# Nanobody variants against a Bacteroidota RNA-binding protein

The starting design was a 115-residue nanobody (VHH) that sat against a mostly helical surface of an RNA-binding protein from Bacteroidota.

Target sequence, possibly one domain of the protein: MSEFSMGDAMKNFLQKSRLKNGLKTAQLEDVWREIVGEVIAKYTDKIQIINQKLFIRTSNGPLKNELLYQRSQIIERINEKMGRDTITEVVIN

Starting nanobody: QLQLVESGGGLVQAGGSMRLSCAASRNISSYIVGWHRQAPGKQRELVAKILYELIWYADSVKGRFTISRDNTKNTVYLQMNSLKVEDTAVYYCAAERLFSSEDYWGQGTQVTVSS

Here is the predicted structure of the unmutated complex.
């Protein structure tokens, strides 16, 4: 009896965690587009928050340099839209 | 101050082509430059945007319009092909820098596509 419930509970927990992560990722992508605009958003290959660090991936060198220069503004704008202390650092790959 | 002047608009038959130019009073190679349009009774909409070699187009113009820049002339272009009556609008050039509260706009150029 309890063995069946344990396996099902673990699967439901994992599925729920994936749904929450997907919703937060979609929210982040919308916020990013709002603060940087359509062209920069299009050329952002990946964006994610892990442990209060915002990871941004782009292969365009000039864009990479611009985002590095603007790190303080990025932190301010993300935290303004998504909540105080959402991120404390920006890492650009 | 940065000044933008659009040119190249006019009357063209549907299916035709036209090239718009946006001449800047100084170097704009580090600016985000966009073409916007406003048809009568409609809100202004973004058509195309360029930053360095990075380009974005609205879905309604993909495959028909091409944005480009010539930094030696401080000029951004919009090549419009396969024009449709619904492309009729005043076209505006705009320039801004990331996270700046200030943007710059031209006075616009009329494009009229007749059937």
């Amino acid at each position: 009896m309890s063995e069946f419930s344990m396996g099902d509970a673990m699967k439901n927990f994992l599925q729920k965690s994936r749904l929450k992560n997907g919703l937060k990722t979609a929210q982040l992508e919308d916020v990013w587009r709002e603060i940087v605009g359509e062209v920069i958003a299009k050329y952002t290959d990946k964006i994610q928050i892990i442990n209060q660090k915002l990871f941004i991936r782009t292969s365009n060198g000039p864009l990479k340099n611009e985002l590095l220069y603007q790190r303080s503004q990025i932190i301010e704008r993300i935290n303004e839209k998504m909540g105080r202390d959402t991120i404390t650092e920006v890492v650009i790959n | 101050q940065l000044q933008l002047v659009e040119s190249g608009g006019g009357l063209v038959q549907a299916g035709g082509s036209m090239r718009l130019s946006c001449a800047a009073s100084r170097n704009i190679s580090s600016y985000i430059v966009g073409w916007h349009r406003q048809a009568p009774g409609k809100q202004r909409e973004l058509v195309a945007k360029i930053l360095y070699e990075l380009i974005w187009y609205a879905d309604s113009v993909k495959g028909r319009f091409t944005i480009s820049r010539d930094n030696t002339k401080n000029t951004v272009y919009l090549q419009m092909n396969s024009l449709k009556v619904e492309d009729t609008a005043v076209y505006y050039c705009a320039a801004e820098r990331l996270f700046s509260s200030e943007d710059y706009w031209g006075q616009g150029t009329q494009v009229t596509v007749s059937s």

Numbering runs sequentially along each chain and follows no antibody scheme. In the binder's CDR2, K49 rested on target V39, L51 on target I40, and Y52 on target P62. Binder L54 lay against target Y43, N60 and L63, the backbone of binder I55 hydrogen-bonded to target K42 and Y43, and binder W56 covered target E38, V39 and K42. From CDR3, L98 met target V36 and I40, while F99 sat among target I35, V36, Q70, Q73, I74 and R77.

All structures were predicted, and binding outcomes were computed from their interfaces rather than measured. Each variant was made from, and compared with, the best design so far, called the incumbent.

## L98F

The CDR3 swap L98F was predicted to strongly disfavor complex formation. Leucine had rested on the aliphatic side chains of target V36 and I40, but with phenylalanine the nanobody could not be placed reliably. The larger, rigid ring may have fitted that space poorly. The starting design remained the incumbent.

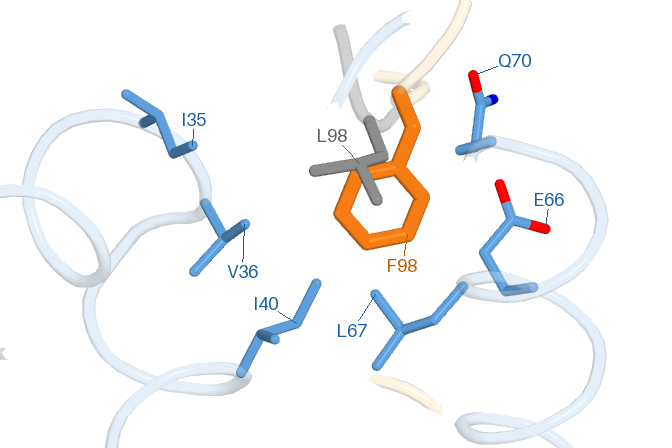
L98F laid onto the earlier pose near target V36 and I40, with the old side chain gray, the new one orange and target residues blue. Each close-up shows one of several predicted models, with close polar atoms joined by dashes; a bond that most other predictions lack is treated as absent in the text.

## F99G

Variant F99G gave a large predicted affinity loss. The binder's phenylalanine had bridged two helical stretches of the target, I35 and V36 on one side and Q70, Q73, I74 and R77 on the other. Glycine offered no side chain to span them, which may explain why no dependable pose emerged.

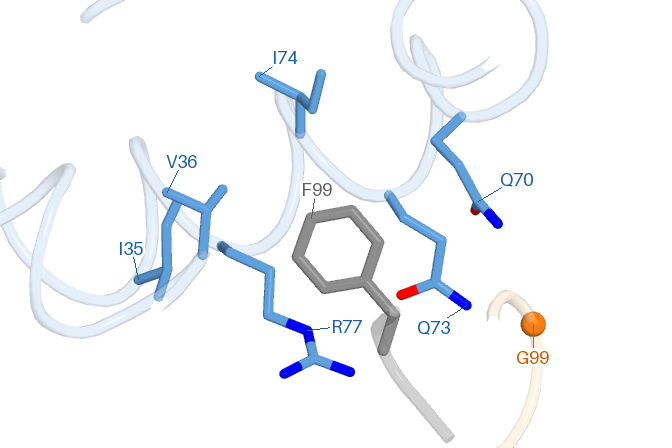
F99G overlaid on the earlier pose, among target I35, V36, Q70, I74 and R77.

## F99L

The modelled effect of F99L was to weaken binding severely. Leucine kept the position hydrophobic, yet the variant's placement was uncertain. This suggested that the site around target V36 and I74 called for a particular size and shape as well as a nonpolar surface.

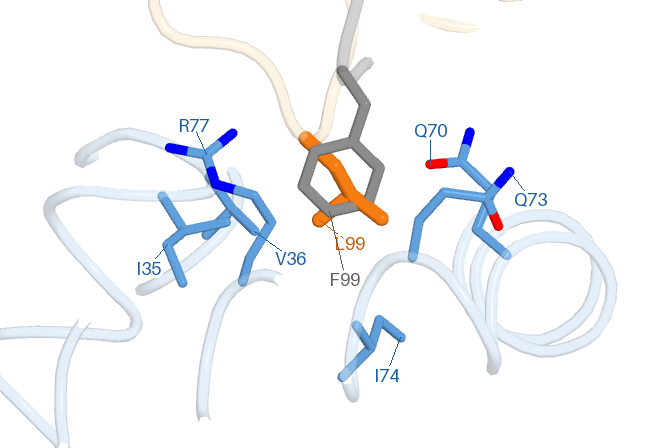
F99L beside target I35, V36, I74 and R77.

## F99W

Incorporating F99W sharply reduced predicted affinity. Tryptophan preserved aromatic character but yielded no trustworthy model of the complex. Its fused rings may have been too broad for the space phenylalanine had occupied between target V36 and I74.

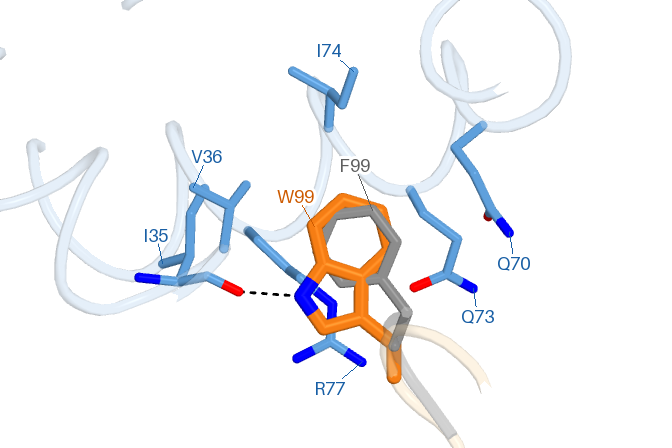
F99W with target V36, Q70, Q73 and I74.

## F99Y

F99Y left the binder looser than the incumbent in the prediction. The nanobody took a different pose, with the tyrosine against target V39 and Y43 instead of phenylalanine's former partners. A hydroxyl is costly to bury without a hydrogen bond, which may have made the original site less suitable. The starting design stayed in place.

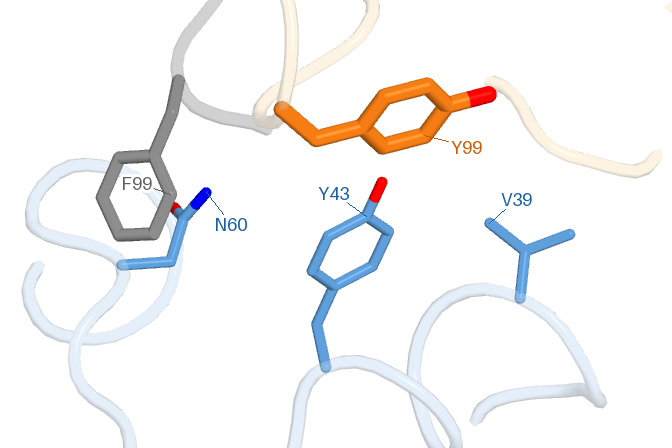
F99Y near target V39, Y43 and N60, with the old binder laid onto the new pose.

## L54M

Against the incumbent, the CDR2 swap L54M won on predicted binding. Methionine touched the same target residues as leucine, Y43, N60 and L63, so the contacts alone did not explain the gain. Its longer, unbranched chain may have settled more comfortably against them. This variant became the incumbent.

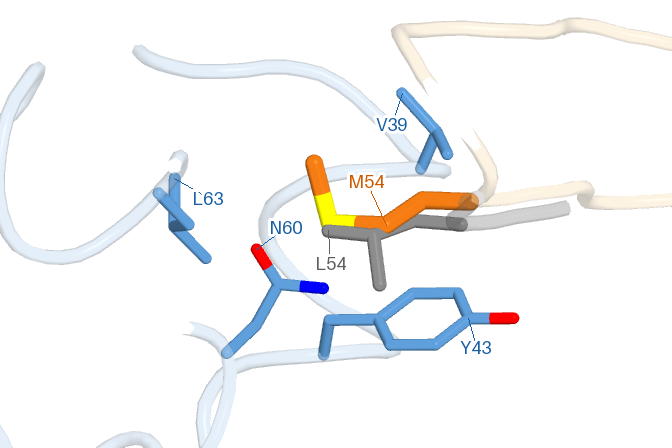
L54M beside target Y43, N60 and L63.

## F99Q

F99Q was expected to disfavor complex formation heavily and was dropped. Where phenylalanine had lain against target I35, V36 and I74, glutamine gave no convincing arrangement. A flexible, polar amide was probably a poor substitute for a ring among these hydrophobic side chains.

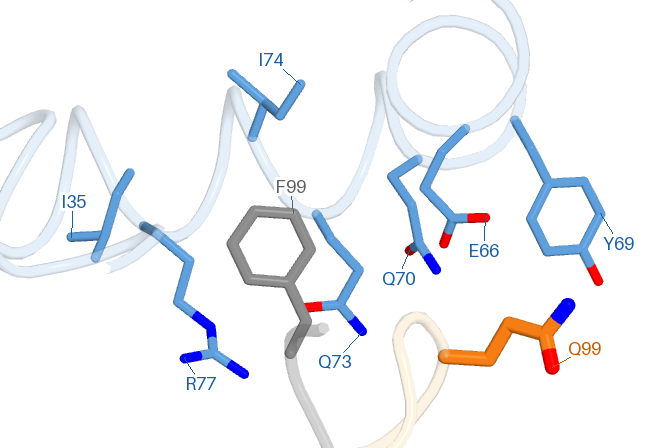
F99Q laid onto the earlier pose, near target I35, Q70, Q73, I74 and R77.

## W56S

Variant W56S, in CDR2, lost predicted affinity. Tryptophan had stretched across target E38, V39 and K42, whereas serine reached only V39. Binder L46 also lost its contact with target E38, and binder K49 its contact with target V39. The broad ring seemed both to cover the helix and to support nearby packing, and it was kept.

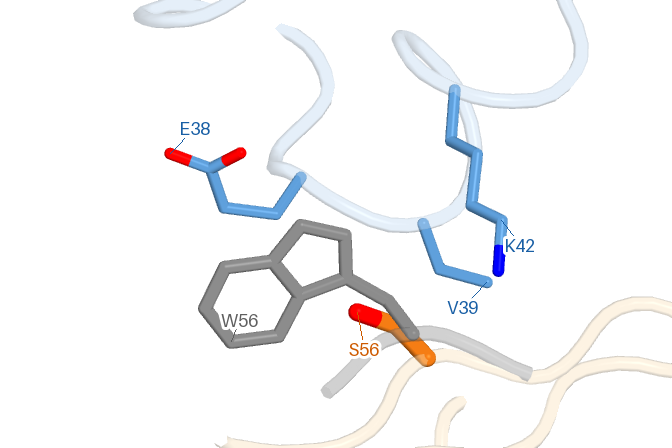
W56S facing target E38, V39 and K42.

## W56N

What W56N did to computed binding was weaken it. Asparagine hydrogen-bonded to target E38 and still touched V39, but no longer reached K42. Binder L46 and K49 again came away from target E38 and V39, respectively. The new hydrogen bond apparently could not repay the loss of tryptophan's surface.

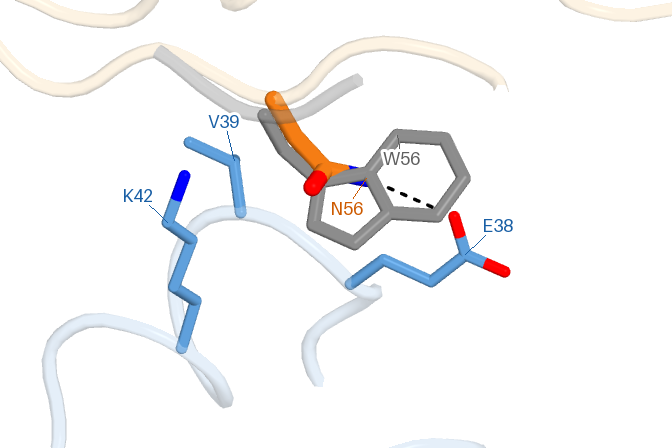
W56N with target E38, V39 and K42.

## F99L on the L54M background

Incorporating F99L alongside L54M greatly reduced expected affinity. As before, phenylalanine's contacts across the target helices gave way to an unresolved placement. Methionine in CDR2 evidently did not compensate for removing the CDR3 ring, and the L54M design remained the incumbent.

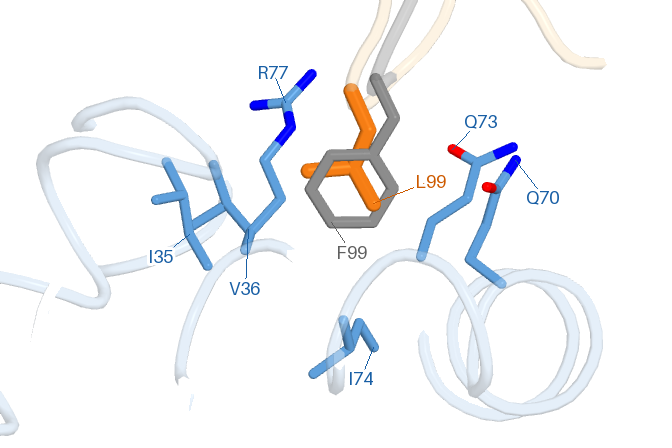
F99L among target V36, Q70, Q73 and I74.

## I55D

With I55D in CDR2, the binder was predicted to be tighter than the incumbent. Isoleucine had engaged target K42 and Y43 only through backbone hydrogen bonds. Aspartate kept those and added a salt bridge to K42 and a hydrogen bond to Y43. Putting the side chain to work on these polar groups seemed to outweigh a lost contact between binder L46 and target E38. I55D was carried forward with L54M.

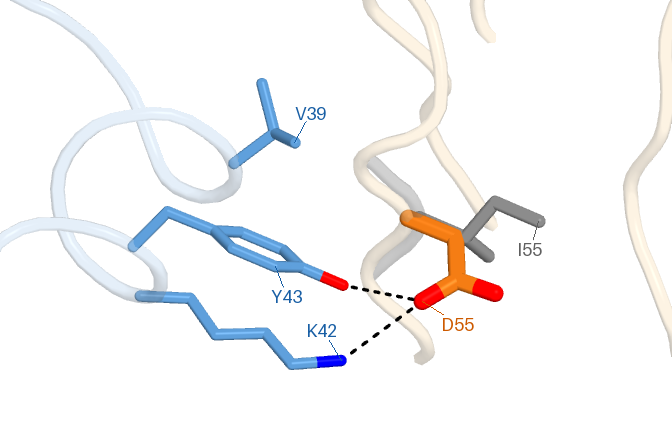
I55D beside target V39, K42 and Y43.

## F99Q on the L54M and I55D background

Against the new incumbent, F99Q lost by a wide margin on modelled binding. Phenylalanine had contacted target V36, Q70, Q73, I74 and R77, with a backbone hydrogen bond to R77. Glutamine again left the pose in doubt, suggesting that the added polar contacts in CDR2 could not stand in for this packing.

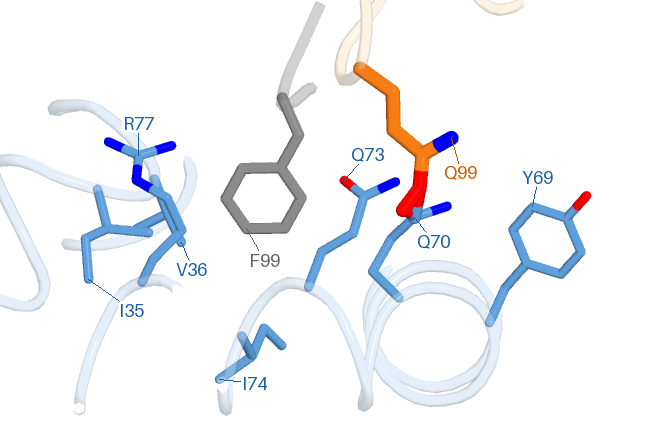
F99Q with target V36, Q70, Q73, I74 and R77.

## L51F

The CDR2 swap L51F was predicted to favor complex formation. Leucine had touched only target I40, while phenylalanine also reached V39 and E66. The larger ring plausibly filled spare room between the helical stretches. L51F joined L54M and I55D in the incumbent.

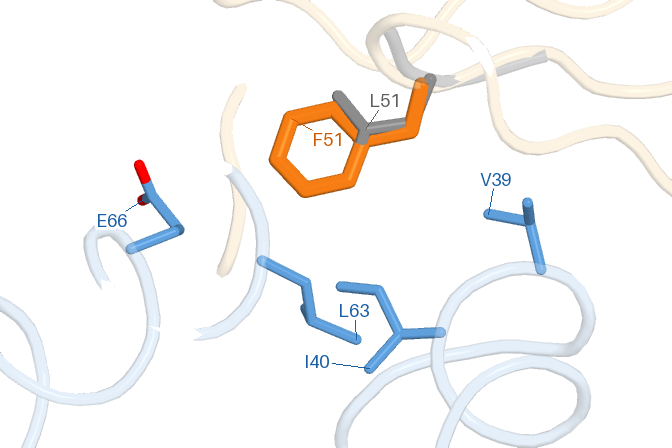
L51F among target V39, I40, L63 and E66.

## L98G

Variant L98G showed a predicted affinity loss and was set aside. Glycine gave up leucine's packing against target V36 and I40 and only grazed E66 and Q70. Next door, binder F99 lost its contacts with target Q73 and R77, including the backbone hydrogen bond. Leucine therefore appeared to help seat its neighbor as well as cover a hydrophobic patch.

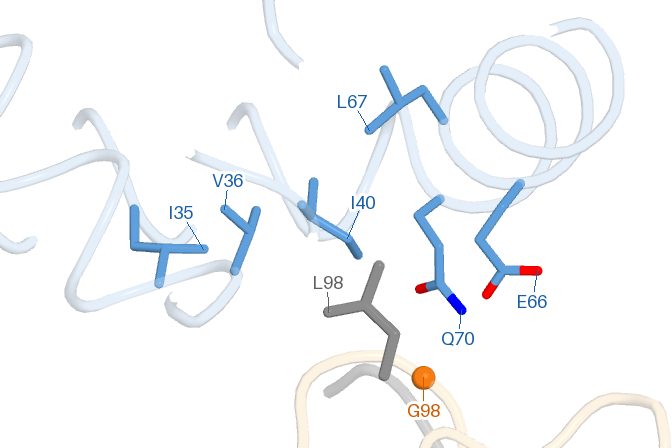
L98G near target V36, I40, E66 and Q70.

## L98D

The computed effect of L98D was to weaken binding greatly. Aspartate left target V36 and I40, lay against Q70 and hydrogen-bonded to it, and came close to the like charge of E66. Binder F99 gained target I40 but lost Q73 and R77, along with the backbone hydrogen bond. Repulsion probably compounded the loss of hydrophobic packing, and leucine stayed.

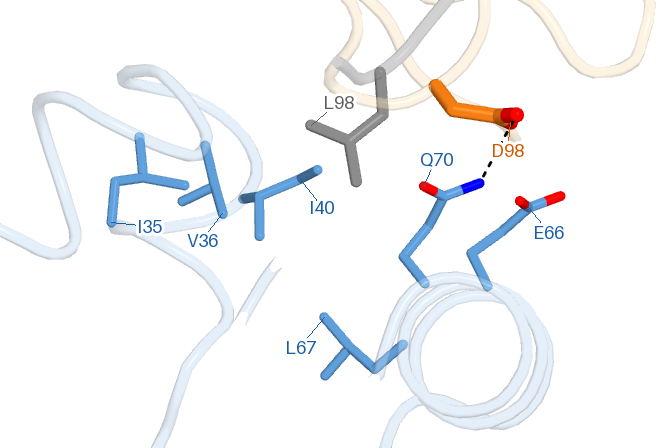
L98D with target V36, I40, E66 and Q70.

## Y52A

Incorporating Y52A in CDR2 cut predicted affinity steeply. Tyrosine had rested on target P62, which alanine scarcely reached. Aromatic rings often stack well on proline, and losing that pairing may account for so large an effect at a position with so local a contact. Tyrosine was retained.

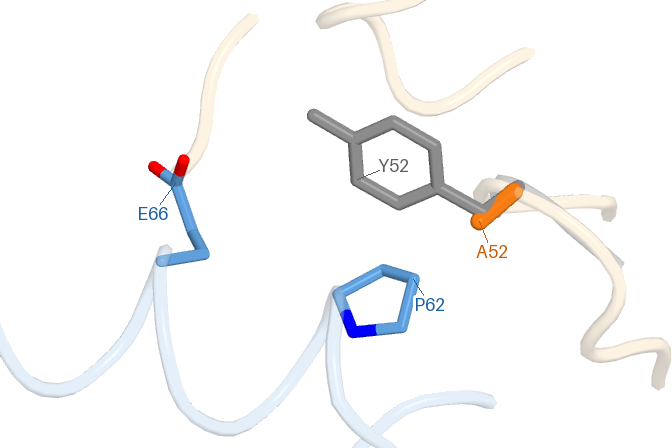
Y52A beside target P62 and E66.

## M54V

M54V was predicted to make the binder much looser than the incumbent. Methionine had lain along target Y43, N60 and L63, but valine produced no reliable pose. Being shorter than both methionine and leucine, and branched next to the backbone, it may have been unable to reach that surface.

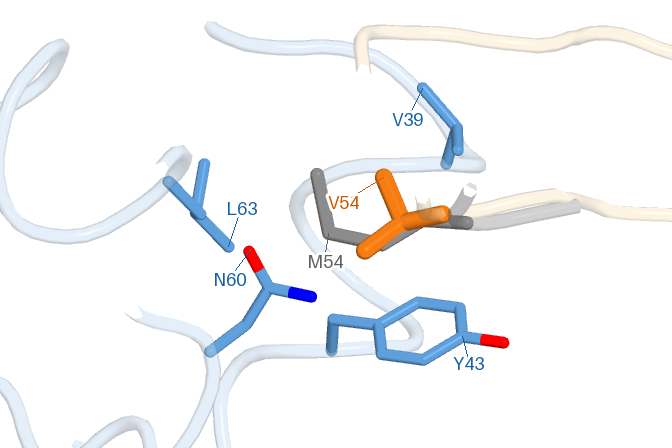
M54V laid onto the earlier pose, near target Y43, N60 and L63.

## F99I

Against the incumbent, F99I lost heavily on expected binding. Phenylalanine's packing with target I35, V36, I74 and their neighbors gave way to a complex too uncertain to interpret. As with leucine, a branched aliphatic chain apparently could not reproduce the fit of the flat ring.

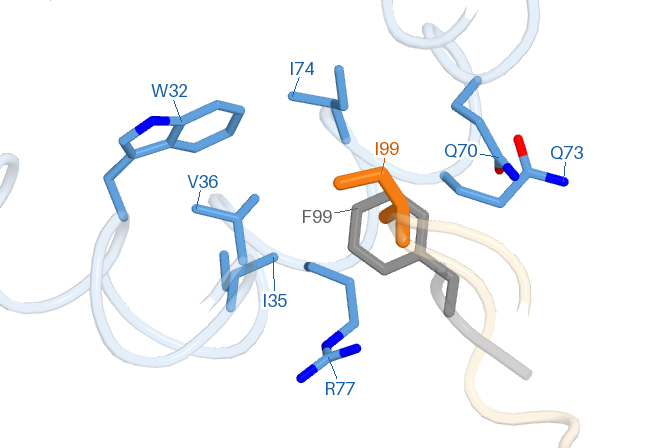
F99I overlaid on the earlier pose, among target W32, I35, V36, I74 and R77.

## M54T

M54T was computed to strongly disfavor complex formation. No credible pose replaced the one in which methionine met target Y43, N60 and L63. Threonine shares valine's short, branched shape and adds a hydroxyl, so it probably lacked both reach and nonpolar surface. Methionine was kept.

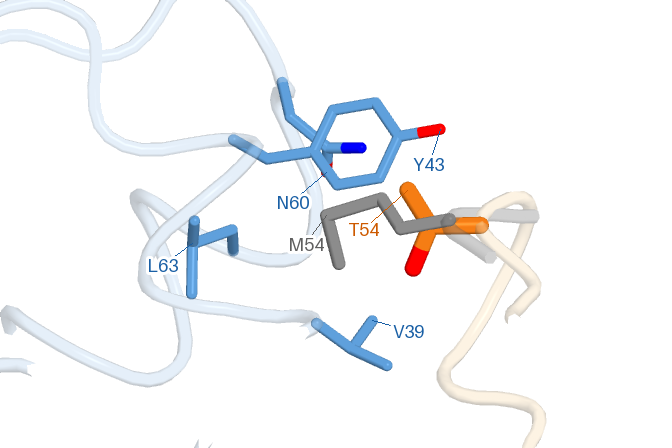
M54T laid onto the earlier pose, beside target Y43, N60 and L63.

## The final design

The best design of the series carried L51F, L54M and I55D, all in CDR2. It ranked far above the start in predicted binding, and its interface was modelled with confidence.

Final nanobody: QLQLVESGGGLVQAGGSMRLSCAASRNISSYIVGWHRQAPGKQRELVAKIFYEMDWYADSVKGRFTISRDNTKNTVYLQMNSLKVEDTAVYYCAAERLFSSEDYWGQGTQVTVSS

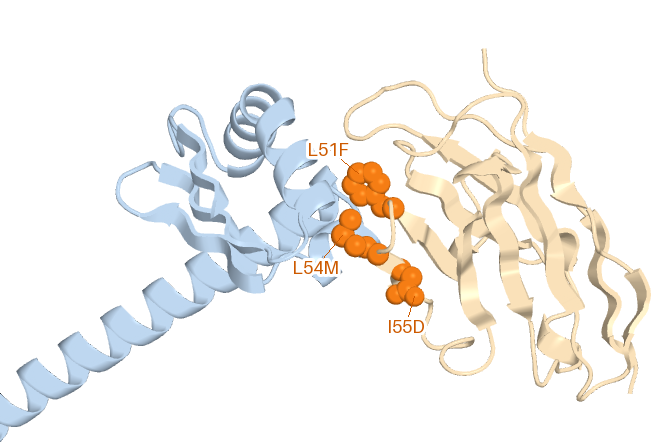
The whole final complex, with the target pale blue, the binder pale orange, and the side chains changed by L51F, L54M and I55D as orange spheres.

## What this target wants from a binder

In CDR3, the predictions favored phenylalanine at binder position 99, bridging the helical stretches around target V36 and I74. Every replacement tried, whether small, aliphatic, polar or aromatic, ranked lower. Beside it they favored leucine at 98, a medium-sized hydrophobic side chain for target V36 and I40.

In CDR2, they favored phenylalanine at 51 to reach target V39, I40 and E66, tyrosine at 52 over target P62, and a long, flexible methionine at 54 against target Y43, N60 and L63. Aspartate at 55 suited target K42 and Y43, and tryptophan at 56 gave broad cover of target E38, V39 and K42. Binder K49 also touched target V39 but was never varied.

The predictions argued against shrinking the binder's aromatics at 52 and 56, against short, beta-branched residues at 54, and against glycine, phenylalanine or a negative charge at 98, near target E66. New polar contacts were favored where they added to existing ones, as at 55, and disfavored where they came at the cost of hydrophobic packing, as at 56 and 98.